The site on this holo-[acyl-carrier-protein] synthase, from candidate division TM6 bacterium RIFCSPHIGHO2_12_FULL_32_22, poses a mixed chemical problem. A nanobody must satisfy exposed strand backbone and cover greasy side chains while accommodating nearby charges of both signs. All structures and binding changes here come from computation, not experiment.

Target: MQIKIGCDLVNIERFKKSLENGGNLFLEKIFSPEELKNRNKIESLAGLFAAKEATFKALDITTDNWLNIRILKQKSGKPYLILDSIDLNFEYSCDISISHDGIYALAFVTFLIRE

Starting nanobody: QVQLVESGGGLVQAGGSLRLSCAASGNISNILATGWYRQTPGSQRELVATIYDAENNDAGNTNYVDSVKGRFTISGDNAKNTVYLQMSSLKPEDTAVYYCNLLYSPRGYSGTYYYWGQGTQVTVSS

Structure prediction before any mutation:
Amino acid sequence: MQIKIGCDLVNIERFKKSLENGGNLFLEKIFSPEELKNRNKIESLAGLFAAKEATFKALDITTDNWLNIRILKQKSGKPYLILDSIDLNFEYSCDISISHDGIYALAFVTFLIRE
Amino acid sequence: QVQLVESGGGLVQAGGSLRLSCAASGNISNILATGWYRQTPGSQRELVATIYDAENNDAGNTNYVDSVKGRFTISGDNAKNTVYLQMSSLKPEDTAVYYCNLLYSPRGYSGTYYYWGQGTQVTVSS
């Protein structure tokens, strides 16, 4: 049984500039249509970006897996993570916390992995 | 403890149909996503179908491997904690062990859990 953790801190203004420079191509490279549904605030998108970065760090996977990691909301509003097309033959638990305040968005992701 | 029980596998003639069921029991507050995978000897498990928000069969919440599109349908019943795979127009190449998996939230605990069933054999004869 193995614990893996990732965290990421995103400067919201820098993220906004990246979005402005890359336009819809950047947005569609990083986020699935479902993740973008009802998320139009820049701080929310920055938090989602941070959560994906935190996941890459926790699982030690490359950043070309942006769309293979989806962070969706339960009916309660609580976030959860789906790993698509990543070969995971193990069982795990995962918890995510996303926050933003001021000019930063922050995400923590924890995995408890059973092989 | 959560347990997944697959059922509905078996031997069927080409062109036939089967319905696989995956029933989950244990400490489950909410089923968030389910999937069916299949595996032949010597190969990795292959995605067959996934669904998140199992009561909403919106095209945006389901995904199928190309080889089964139009033939297989994934659906769920959150009241019974059960996910189904309806397989139609079966072909010999669909022969495999089929595994369900489950992403769920338990009652009284933080986070979500990802868990595998034990598998059920599907054999399609020519």

Numbering is sequential along each chain, not by antibody convention. Mutations are always in the binder, and each step modifies the working design, the best so far.

## Step 1

Q: What do L32N, Y113R and Y114W do? L32 rests on target Q74 and Y80, Y113 on target S93, and Y114 pairs backbones with target Y92.

A: Computed binding goes down sharply. No reliable pose emerges, so the cause is unclear.

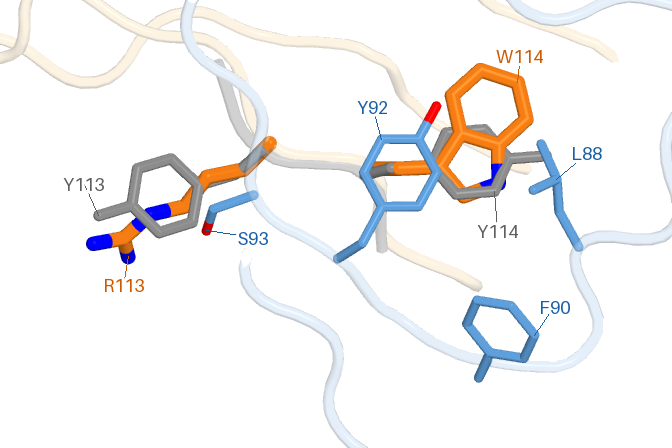
Y114W and Y113R near target L88, F90, Y92 and S93, with old side chains gray, new ones orange and the target blue. Each close-up shows one of several predicted models, with close polar atoms joined by dashes; some don't hold up in repeat predictions, and the text doesn't count them.

## Step 2

Q: How do N30G, T112A and Y115N fare? N30 grazes target Q74, T112 hydrogen-bonds to target C94's backbone, and Y115 lies against target E91.

A: The variant is far less likely to bind, by the model, and has no dependable placement. Losing the hydroxyl at 112 may contribute.

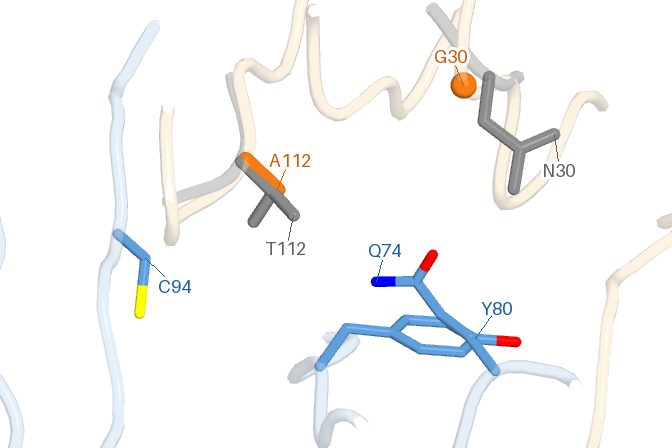
T112A and N30G near target Q74, Y80 and C94.

## Step 3

Q: What about D53E and Y114F? D53 brushes target K75, and Y114 packs against target Y92.

A: Computed binding holds steady. E53 contacts target K75 and Y80, while G111 loses its bond to target D95. F114 keeps the old contacts, suggesting the tyrosine hydroxyl is dispensable.

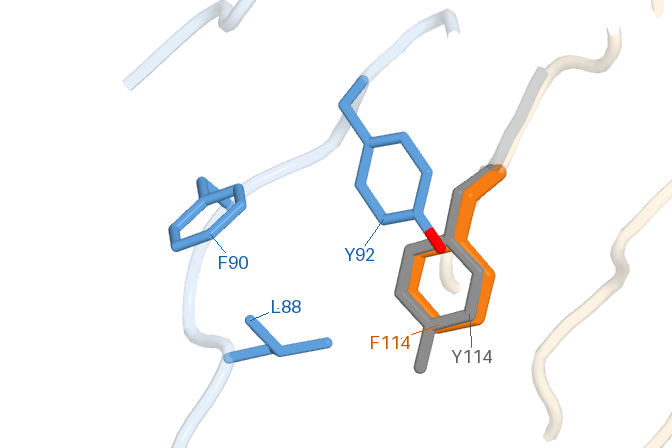
Y114F near target L88, F90 and Y92.

## Step 4

Q: What follows from Y52H, G111P and Y114M? Y52 hydrogen-bonds to target E34 and R70 and covers target L72 and I82. G111's backbone bonds to target D95, and Y114 pairs with target Y92.

A: The trio is predicted to bind better and becomes the working design. H52 gives up only target E34, P111 packs against target D95, and M114 preserves the pairing. G108 and W116 gain bonds to target S76 and F90, respectively. Proline may stiffen CDR3, but no mutation is tested alone.

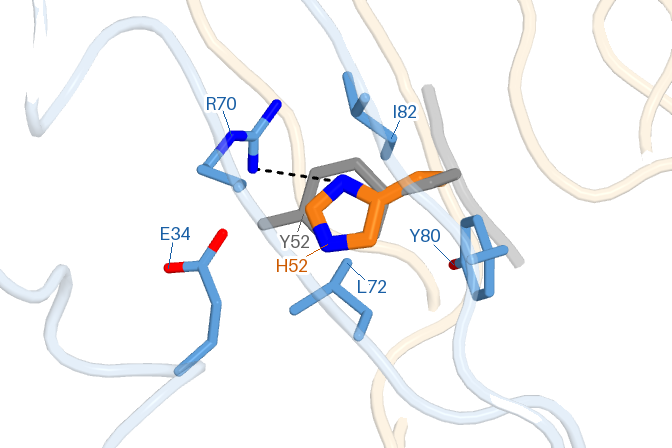
Y52H near target E34, R70, L72, Y80 and I82.

## Step 5

Q: Do G108A, T112I and Y113A matter? G108 bonds to target S76, T112 to target C94, and Y113 rests on target S93.

A: Predicted binding barely moves. A108 and A113 lose most contact. I112 retains backbone pairing and packs against target Y80, perhaps compensating for its missing hydroxyl.

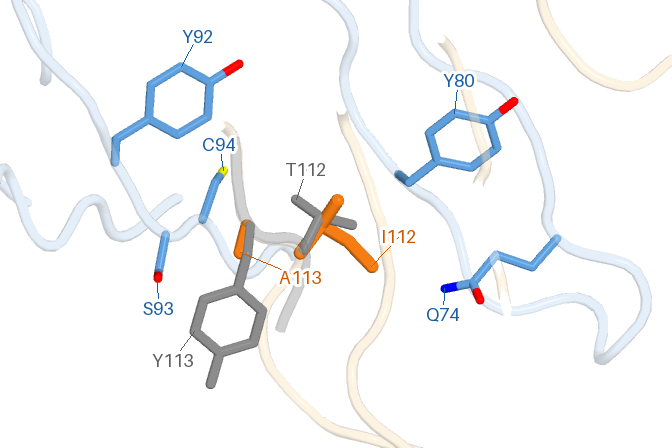
T112I and Y113A near target Q74, Y80, Y92, S93 and C94.

## Step 6

Q: Where do E55D, Y113F and M114L lead? E55 has no lasting contact, Y113 touches target S93, and M114 pairs with target Y92.

A: The variant performs similarly in silico. D55 skims target K75, while F113 and L114 keep the existing contacts. Backbone pairing probably explains why several side chains suit 114.

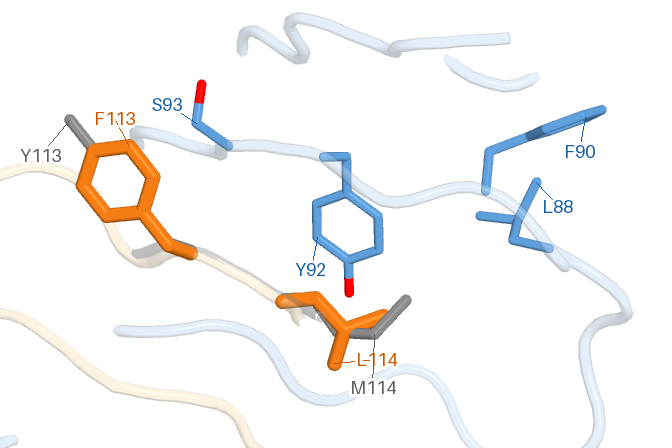
M114L and Y113F near target L88, F90, Y92 and S93.

## Step 7

Q: What happens with S110T and P111R? S110 grazes target K78, and P111 sits against target D95.

A: Computed binding is essentially unchanged. T110 makes only glancing contacts. R111 forms a salt bridge with target D95, but G108's bond to target S76 disappears, possibly offsetting it.

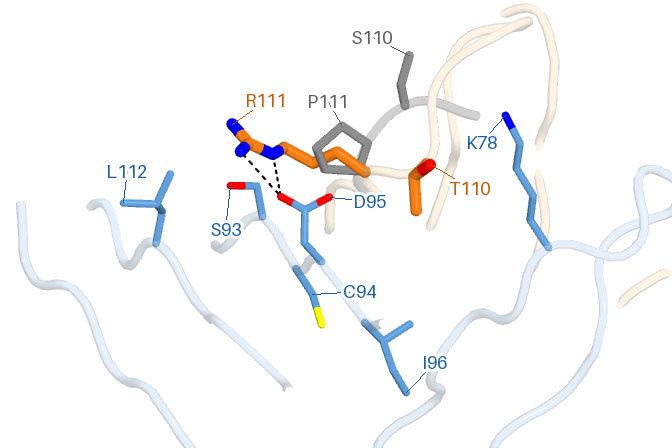
P111R and S110T near target K78, S93, C94 and D95.

## Step 8

Q: And A33S with T112S? A33 touches target I82, and T112 bonds to target C94.

A: The model finds binding about equally likely. Both serines preserve those contacts, suggesting that threonine's methyl group adds little.

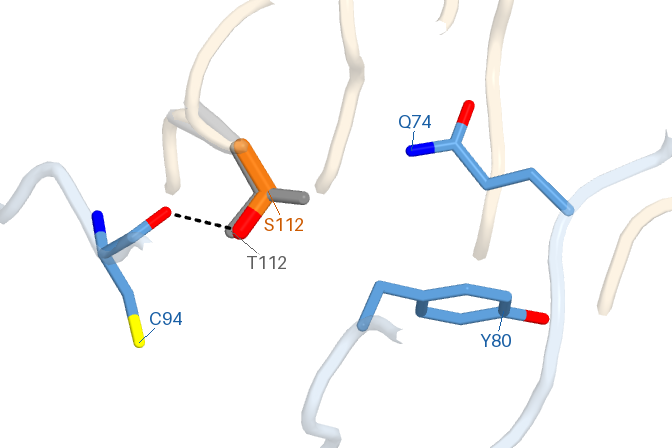
T112S near target Q74, Y80 and C94.

## Step 9

Q: What comes of L32Y, S110K and T112G? L32 covers target Q74 and Y80, S110 brushes target K78, and T112 pairs with target C94.

A: They are predicted to impair binding severely, leaving no credible pose. Crowding at 32, charge repulsion at 110 or a floppier backbone at 112 could be responsible.

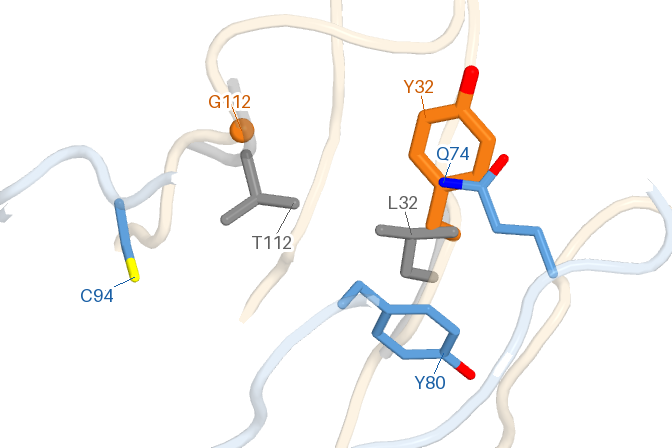
T112G and L32Y near target Q74, Y80 and C94.

## Step 10

Q: How do N30L and P111G perform? N30 now hydrogen-bonds to target Q74, and P111 packs against target D95.

A: The pair underperforms in silico. L30 touches target Q74 but cannot bond to it, and G111 only skims target D95. Either loss could matter.

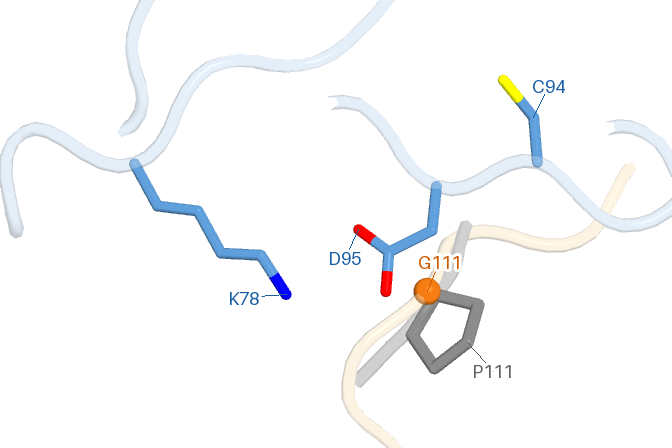
P111G near target K78, C94 and D95.

## Step 11

Q: What do A33R and L103N bring? A33 lies on target I82, and L103 on target Y80.

A: The variant is predicted to bind much worse. R33 makes a salt bridge with target D84 but approaches the positive target R70. N103 shifts from target Y80 to I82. Repulsion and lost hydrophobic cover are plausible causes.

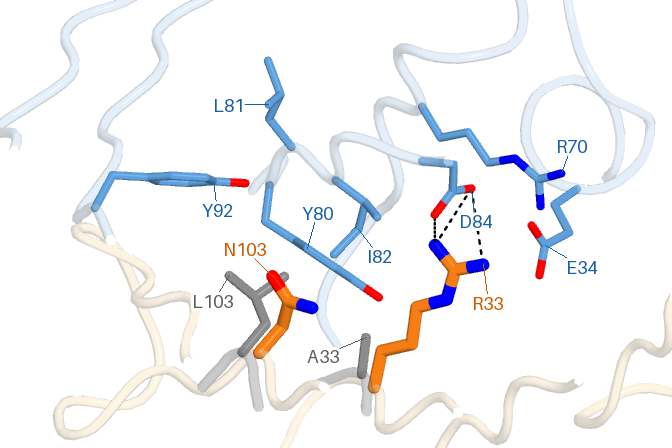
A33R and L103N near target R70, Y80, I82 and D84.

## Step 12

Q: What is the effect of L32M and H52L? L32 contacts target Q74 and Y80, while H52 bonds to target R70 and covers target L72 and I82.

A: Computed binding goes down. M32 keeps its partners, but L52 retains only target L72, suggesting that 52 needs a polar group.

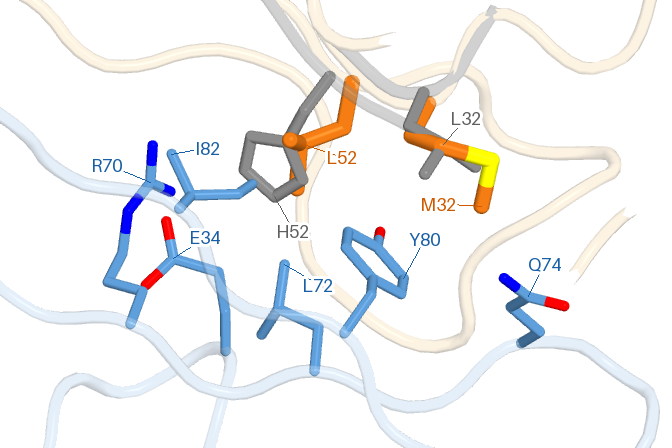
H52L and L32M near target R70, L72, Q74, Y80 and I82.

## Step 13

Q: How about N56I and Y115E? N56 has no stable contact, and Y115 rests on target E91.

A: Binding becomes less likely, by the model. I56 remains uninvolved. E115 forms a salt bridge with target R114 but sits near target E91, where repulsion and lost packing may outweigh it.

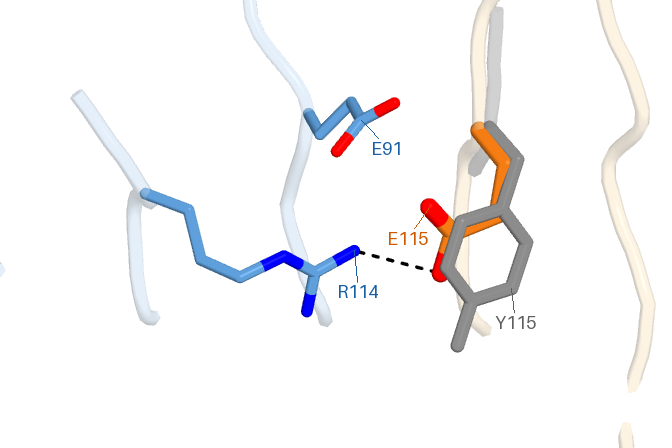
Y115E near target E91 and R114.

## Step 14

Q: What results from L103F and Y109V? L103 packs against target Y80, and Y109 grazes target K78.

A: The pair is predicted to impair binding. V109 loses contact, and F103, like N103 earlier, trades target Y80 for I82. Leucine's shape may fit this spot better.

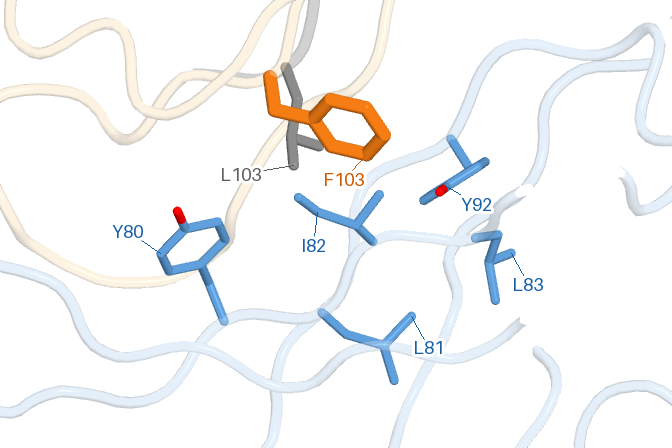
L103F near target Y80, I82 and Y92.

## Step 15

Q: What do H52N and T112S do together? H52 bonds to target R70 and touches target L72 and I82, while T112 bonds to target C94.

A: They outperform the working design in silico and are kept. N52 hydrogen-bonds to target E34 and R70, as suits an amide that both donates and accepts. E55 picks up target L72 and K73, and N61 bonds to target E34. S112's contacts are unchanged, making N52 the likelier cause, though it is not tested alone.

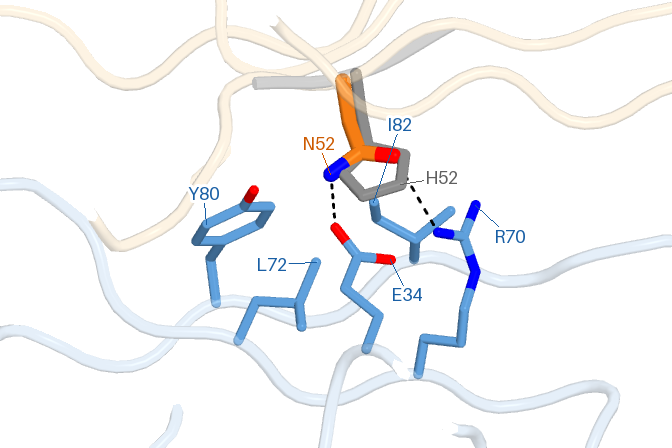
H52N near target E34, R70, L72, Y80 and I82.

## What the target wants

The best design carries Y52N, G111P, T112S and Y114M. It is predicted to bind far better than the start, with moderate confidence in the modelled interface.

Final nanobody: QVQLVESGGGLVQAGGSLRLSCAASGNISNILATGWYRQTPGSQRELVATINDAENNDAGNTNYVDSVKGRFTISGDNAKNTVYLQMSSLKPEDTAVYYCNLLYSPRGYSPSYMYWGQGTQVTVSS

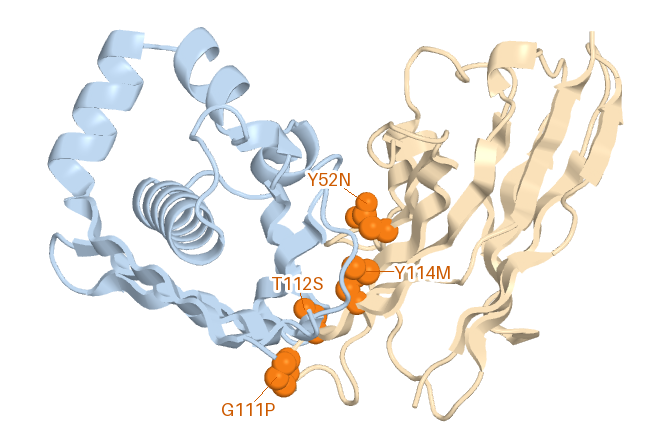
The final complex, with the target pale blue, the binder pale orange and side chains differing from the start as orange spheres.

The predictions favor a CDR3 that pairs backbones with target C94 and Y92 through binder positions 112 and 114. Serine, threonine or isoleucine suits 112, and methionine, leucine, phenylalanine or tyrosine suits 114. Proline or arginine fits at 111, beside target D95, while 113 appears permissive.

They also favor leucines at binder 32 and 103 against target Y80, a small residue at 33 over target I82, and tyrosine at 115 against target E91. Polar side chains suit 30, facing target Q74, and 52, where asparagine engages target E34 and R70.

Although these changes were only tested in combinations, the predictions argue against leucine at 30 or 52, asparagine or tyrosine at 32, glycine at 111 or 112, and replacing L103. They also discourage placing a charge beside a like charge, even when a salt bridge comes with it.